Target, methylmalonyl-CoA mutase from Dialister: MNQEMERQKSVELTKKLADMEGRRPRLYMADMEEDHSKEERKLAATTFADGGWDVDVGSMEIPEDTARHAVENDVHFIYFSTDSPNRVHLTVELERALTLQGRDDILIALQQGEEKEKETLFRYGIAAVFPKDYPLEQASLTMLGLLMAQMEDESD

Starting binder, a nanobody numbered sequentially along its chain: EVQLVESGGGLVQPGGSLRLSCAASGRSFRLFNMGWFRQAPGQEREFVALISAAGVNTDYSDSAKGRFTISRDNAKNTVYLQMNSLKPEDTGVYFCAAKRIGSADDEYWGQGTQVTVSS

A model of the two together, with the target as the first chain:
Amino acid sequence: MNQEMERQKSVELTKKLADMEGRRPRLYMADMEEDHSKEERKLAATTFADGGWDVDVGSMEIPEDTARHAVENDVHFIYFSTDSPNRVHLTVELERALTLQGRDDILIALQQGEEKEKETLFRYGIAAVFPKDYPLEQASLTMLGLLMAQMEDESD
Amino acid sequence: EVQLVESGGGLVQPGGSLRLSCAASGRSFRLFNMGWFRQAPGQEREFVALISAAGVNTDYSDSAKGRFTISRDNAKNTVYLQMNSLKPEDTGVYFCAAKRIGSADDEYWGQGTQVTVSS
Repeated sequence: MNQEMERQKSVELTKKLADMEGRRPRLYMADMEEDHSKEERKLAATTFADGGWDVDVGSMEIPEDTARHAVENDVHFIYFSTDSPNRVHLTVELERALTLQGRDDILIALQQGEEKEKETLFRYGIAAVFPKDYPLEQASLTMLGLLMAQMEDESD
Repeated sequence: EVQLVESGGGLVQPGGSLRLSCAASGRSFRLFNMGWFRQAPGQEREFVALISAAGVNTDYSDSAKGRFTISRDNAKNTVYLQMNSLKPEDTGVYFCAAKRIGSADDEYWGQGTQVTVSS
């Protein structure tokens, strides 16, 4: 499947989710203030927006602030990225913060996860871990598929 | 609430194979990360294999890589562990575990199935 076909499917899925919930799925792209290119962040945000997401972009200083923002803005999915060696701990703390606010329905994906990190992140209920250079259109489809499953389970 | 029931354990000779099954009851199987863990007598429970809720991400312990394969069938609410080239060191009770995506606290365990690898 090429990138244009993946983008078109992403748009179709976001429309289906919007019909079910009454609004587009909202993605919060949270990044630690580290050595990440602003150009790369802008490209990723544009790619997800072209895929039909309602995209919000922010910087993460501590997990509690990211969780508060996601809850206040009723975000569906947090797309978390960091070069920090503490990324597993930060991701787990973010999940805990969402749970403490009663919003464990907000899902977390970690970008740039390493193979050894997958066991720990999945044990703490992190929805997706994407390796470096994972195609953004495919990441979108993965995240939308999980949201579709979540909403279908709620209607059951 | 989810209940997990493992089956497929038994006695097998070194070099043999077993296929473990874990049947999940309850709602939302598609939203669970699923895993297999094992415990030998006197030892702590250790990770063996994991498959994500989406079914596309798998992970294995160093001892399982190349010999074991985890898979899931969402239509049957079942996760499998195919174990090949079994060694005496693989002996133990194998537990199925489920962790709901988005939750730190919704973790469920089966009662385990015994695997014994012996001449």

All structures and binding outcomes here are computed predictions, not measurements.

## Round 1: R27K

Would R27K, in CDR1, make the starting binder, our first template, a stronger or a weaker candidate?

Result: Neither; it is predicted to be equivalent. R27 hydrogen-bonds to the backbone of target D153 and rests against D156, whereas lysine only grazes both. These contacts seem dispensable, at least while the positive charge remains. The template keeps R27.

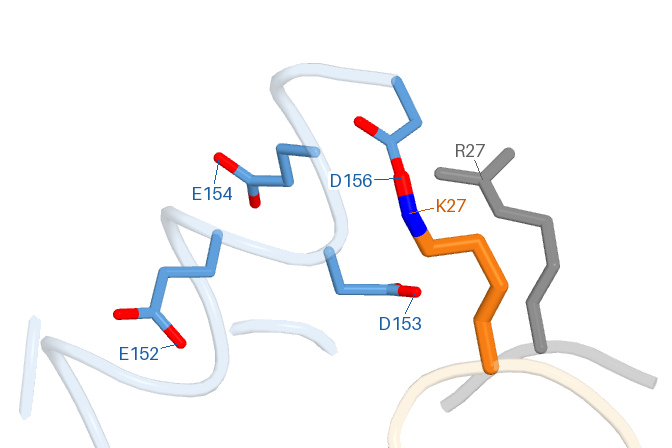
R27K near target D153 and D156, with the old side chain gray, the new one orange and target residues blue. Dashes in these pictures mark polar contacts in a single prediction; the text follows the consensus of the predictions, so the two can differ.

## Round 2: G102N

If we swap in G102N, in CDR3, does the binder hold the target any differently?

Result: Yes, its predicted hold weakens. Asparagine keeps glycine's backbone hydrogen bond with target G125, adds bonds to the D104 and I106 backbones, and touches L107. However, the binder's neighboring I101 loses target L146, suggesting that making room for a side chain disturbs useful hydrophobic packing. G102 stays.

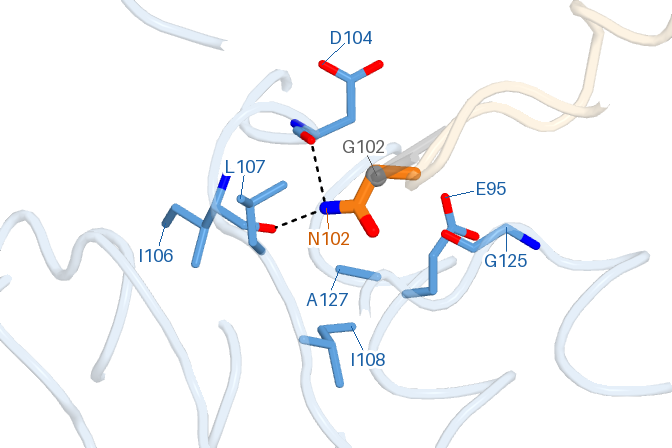
G102N with target D104, I106, L107 and G125.

## Round 3: A53I and N57Y

How does a variant with A53I and N57Y, both in CDR2, bind compared with the template?

Result: Far more weakly, according to the prediction. In the template, A53 skims target L146, and N57 skims K118 and V129. The variant cannot be placed reliably on the target, so its contacts offer no explanation. Crowding is possible, but neither mutation can be singled out. Both are dropped.

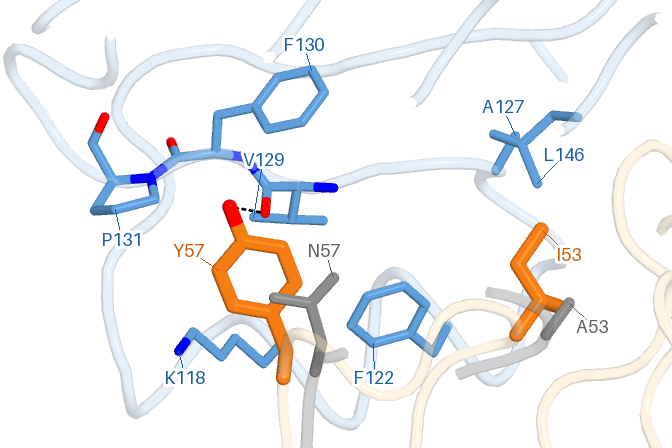
A53I and N57Y with target K118, F122, V129 and L146.

## Round 4: N57Q

What effect does N57Q, in CDR2, have on affinity?

Result: Predicted affinity increases greatly. Where asparagine hardly reaches the target, glutamine lies against F122 and V129 and hydrogen-bonds to the V129 backbone. One extra methylene apparently brings the amide within reach while keeping the side chain slim and flexible. N57Q enters the template.

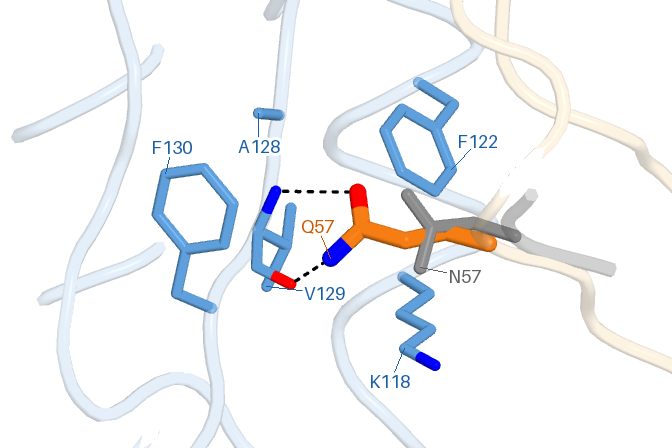
N57Q with target K118, F122 and V129.

## Round 5: L50N

Would L50N, in CDR2, give a stronger or a weaker candidate?

Result: Much weaker, the prediction suggests. Both residues touch target F122, but a polar amide is probably a poor substitute for leucine against an aromatic ring. The binder's E107 also loses its salt bridge with target R123. L50 stays.

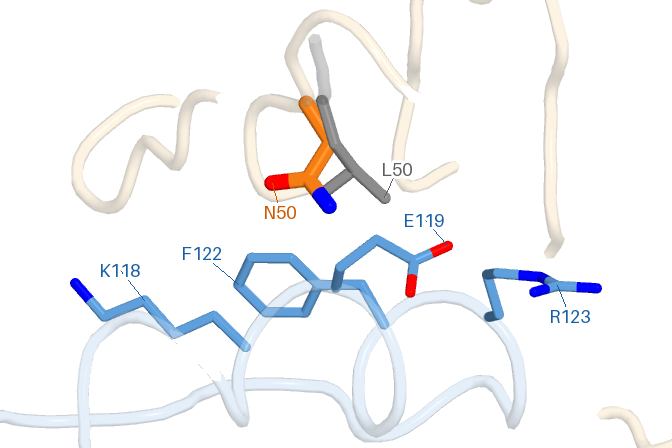
L50N with target F122 and R123.

## Round 6: N33D and E107T

With N33D in CDR1 and E107T in CDR3, does the binder's hold change?

Result: Yes, the modelled hold is far weaker. N33 hydrogen-bonds to the backbone of target F122 and I126. Aspartate still touches F122 but loses both bonds, plausibly because it cannot donate hydrogen to backbone carbonyls. Threonine gives up E107's salt bridge to target R123 and finds no lasting partner, while the binder's framework F37 also loses R123. Either mutation could be responsible, and neither is kept.

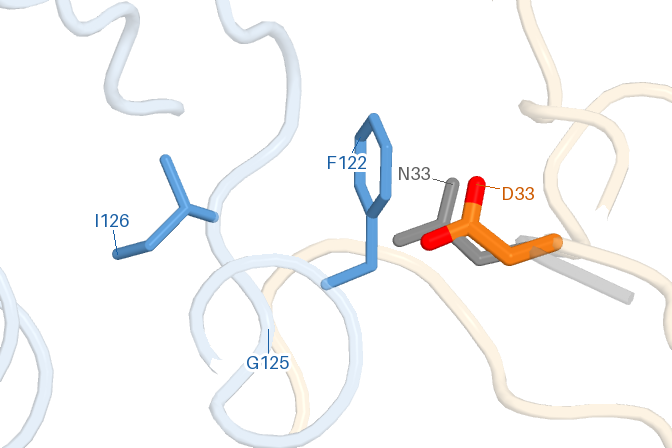
N33D with target F122, G125 and I126.

## Round 7: E107Q

How does the variant with only E107Q bind relative to the template?

Result: It is predicted to bind more weakly. Glutamine is similar in size to glutamate but neutral, and the salt bridge with target R123 fades to a glancing contact. The negative charge therefore seems to matter, consistent with the previous round. E107 stays.

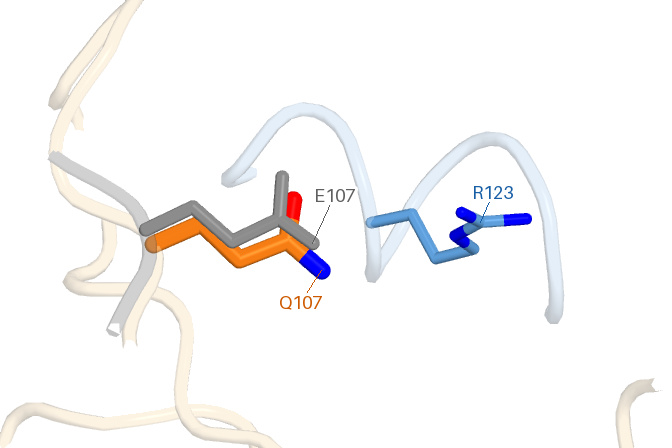
E107Q beside target R123.

## Round 8: S28G and V56N

What do S28G in CDR1 and V56N in CDR2 do to affinity?

Result: Computed affinity increases. Glycine gives up serine's hydrogen bond to target D153. Meanwhile, asparagine hydrogen-bonds to target Y134 and T142, where valine only brushed T142. An amide suits these hydroxyl-bearing residues and may explain the gain, though neither mutation is tested alone. Both join the template.

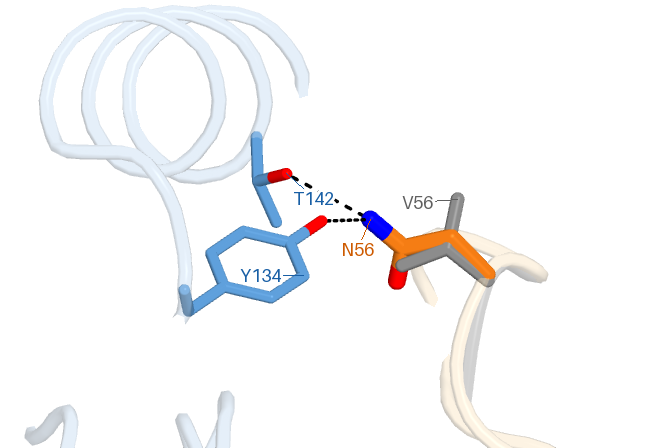
V56N with target Y134 and T142.

## Round 9: A104P

Would A104P, in CDR3, make a stronger or a weaker candidate?

Result: Neither; the two look equivalent in the prediction. Proline has no backbone NH, and alanine's backbone hydrogen bond to target E95 disappears. The ring instead rests on E95 and T99, the latter already touched by alanine, and binder T58 gains a backbone bond to target K118. These changes may cancel out. A104 stays.

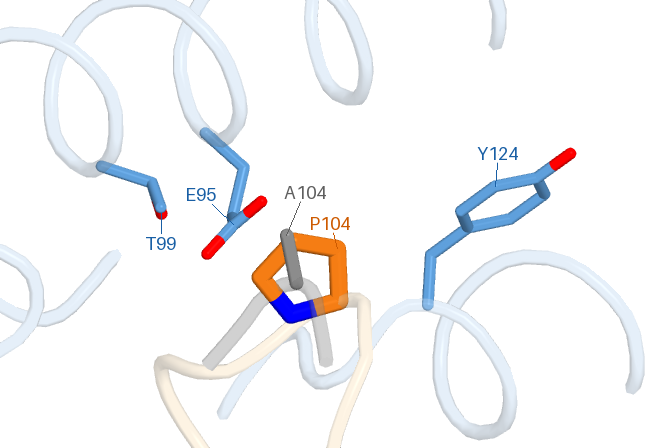
A104P with target E95 and T99.

## Round 10: R100K

If we swap in R100K, in CDR3, is the target held any differently?

Result: Not really; the predicted hold is about the same. Arginine's salt bridge with target D153 gives way to faint contacts with G125 and D153, so that bridge seems to contribute little. The template keeps R100.

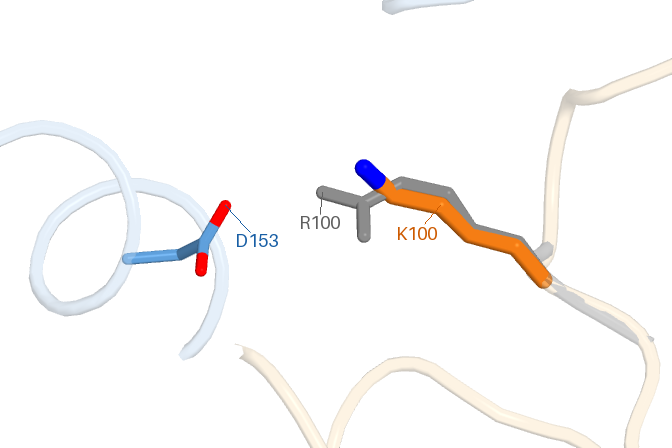
R100K near target D153.

## Round 11: K99F

How does the K99F variant, altered in CDR3, bind compared with the template?

Result: It is predicted to bind more tightly. Lysine lies against target R123, Y124 and G125, while phenylalanine contacts only R123. Replacing a positive charge beside that arginine with an aromatic ring may remove repulsion and improve packing. Nearby, binder A104 gains contact with target R96 and loses its backbone bond to E95. K99F is carried forward.

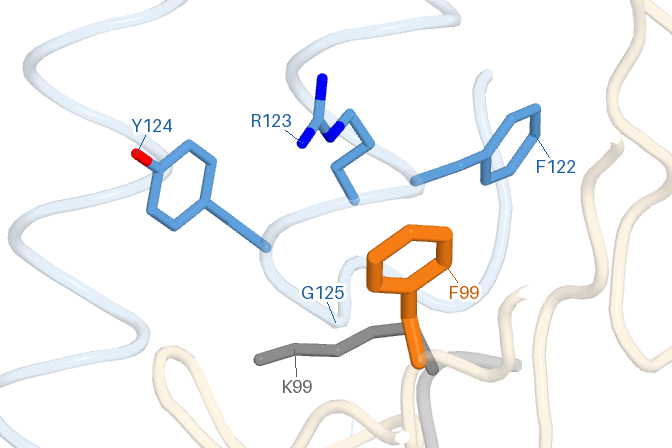
K99F with target R123, Y124 and G125.

## Round 12: F99W

What is the effect of F99W on affinity?

Result: None is discernible in the prediction. Tryptophan sits against target R123 as phenylalanine does, suggesting that either aromatic serves. Binder D106 also comes close to the like-charged target D104, with no evident net cost. F99 stays.

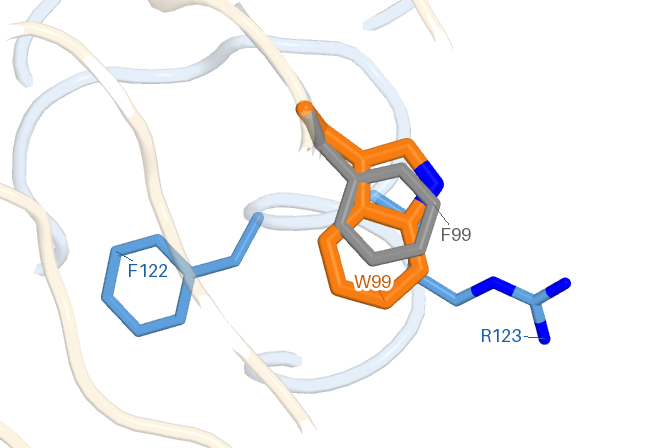
F99W with target F122 and R123.

## Round 13: G28Y and R100K

Would G28Y in CDR1 with R100K in CDR3 be a stronger or a weaker candidate?

Result: Neither, as modelled. In this template G28 bonds to target D153 through its backbone, and tyrosine replaces that bond with packing. Binder R30 gains a salt bridge to D153 as binder L31 loses contact with it, perhaps an even exchange. At position 100, both residues merely graze target G125. The template is unchanged.

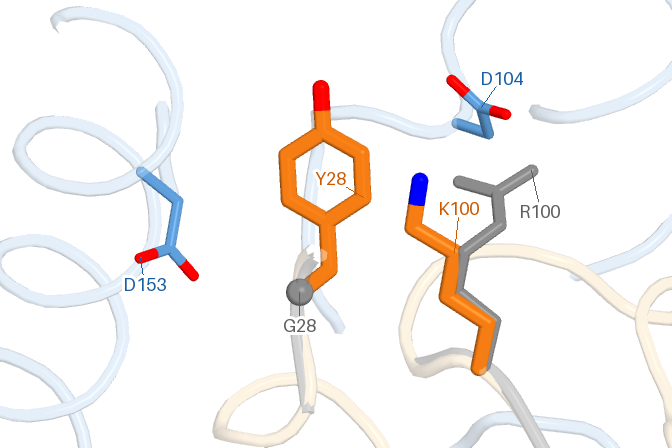
G28Y and R100K with target D104 and D153.

## Round 14: I101H and G102N

If we swap in I101H and G102N, both in CDR3, does the hold change?

Result: Yes, it is expected to weaken sharply. Histidine keeps isoleucine's contacts with target L107 and A127 but loses L146. N102 lacks glycine's backbone bond with target G125, and binder A104 loses target R96. A polar ring probably suits this hydrophobic patch poorly, but G102N was unfavorable alone, so histidine's share is uncertain. Both are dropped.

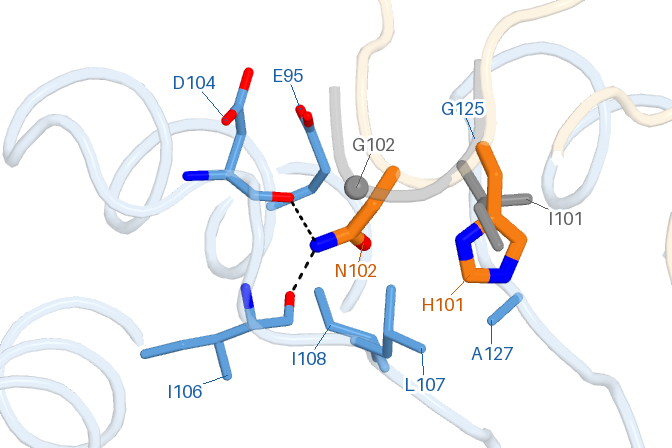
I101H and G102N with target L107, G125 and A127.

## Round 15: R100Q

How does the R100Q variant bind relative to the template?

Result: About equally well, by prediction. Glutamine, like arginine, only skims target G125, while binder A104 picks up contact with target Y124. Together with the lysine variants, this suggests that position 100 does not need its charge. R100 stays.

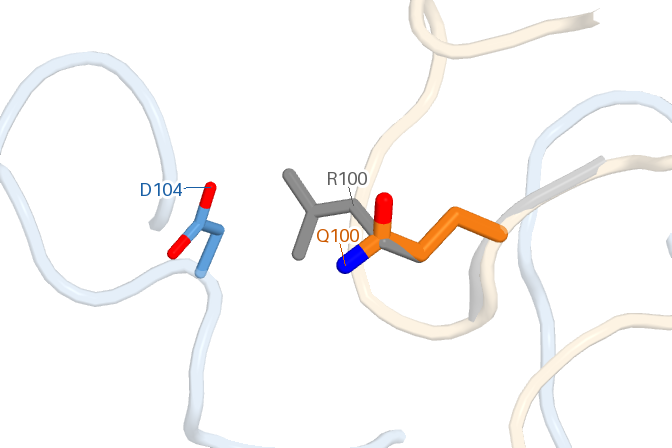
R100Q near target D104.

## Round 16: G28R and A54Q

What do G28R in CDR1 and A54Q in CDR2 do to affinity?

Result: Predicted affinity decreases. Arginine trades glycine's backbone bond to target D153 for packing, without forming a salt bridge. Glutamine keeps alanine's contact with target L146 and adds T142, while binder D106 approaches the like-charged target D104. Similar shifts at positions 28 and 106 were tolerated earlier, so a larger polar residue beside L146 is a plausible but unproven cause. Neither mutation is kept.

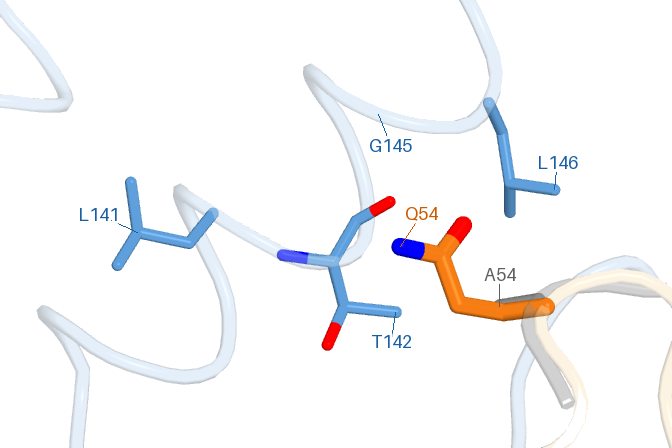
A54Q with target T142 and L146.

## What does this target want from a binder?

The best design is the round 11 template, which carries S28G, V56N, N57Q and K99F and is predicted to bind far better than the start: EVQLVESGGGLVQPGGSLRLSCAASGRGFRLFNMGWFRQAPGQEREFVALISAAGNQTDYSDSAKGRFTISRDNAKNTVYLQMNSLKPEDTGVYFCAAFRIGSADDEYWGQGTQVTVSS

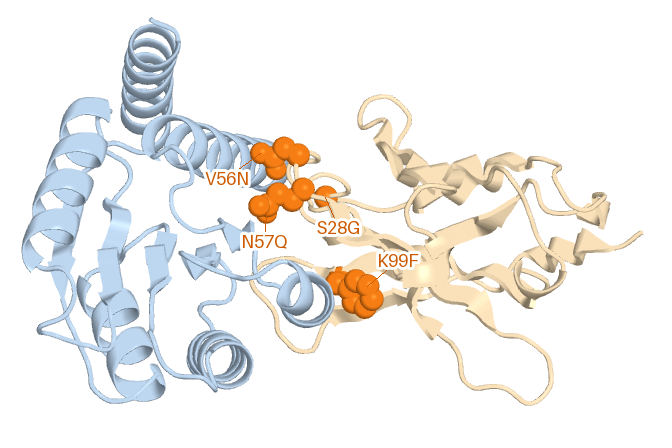
The final complex, with the target pale blue, the binder pale orange and side chains that differ from the start as orange spheres.

Around target F122, the predictions favor hydrophobic L50, with N33 and Q57 supplying amides that reach the target backbone. Beside target R123, they favor an aromatic at binder position 99 and a negative charge at 107, although that salt bridge does not appear in the final model. The hydrophobic patch of target L107, A127 and L146 appears to suit binder I101, with glycine next to it at 102. N56, adopted together with G28, provides a hydrogen bond to target T142.

The binder's CDR1 lies along the target's acidic end, where R27 and R30 pair with D153 and E152 and the untested L31 adds packing. Binder positions 27, 28, 100 and 104 tolerate some substitution.

The predictions argue against asparagine at binder positions 50 and 102 and against neutralizing E107. Less certainly, since these were tested only in pairs, they discourage aspartate at 33, histidine at 101, larger residues at 53 and 54, and tyrosine at 57.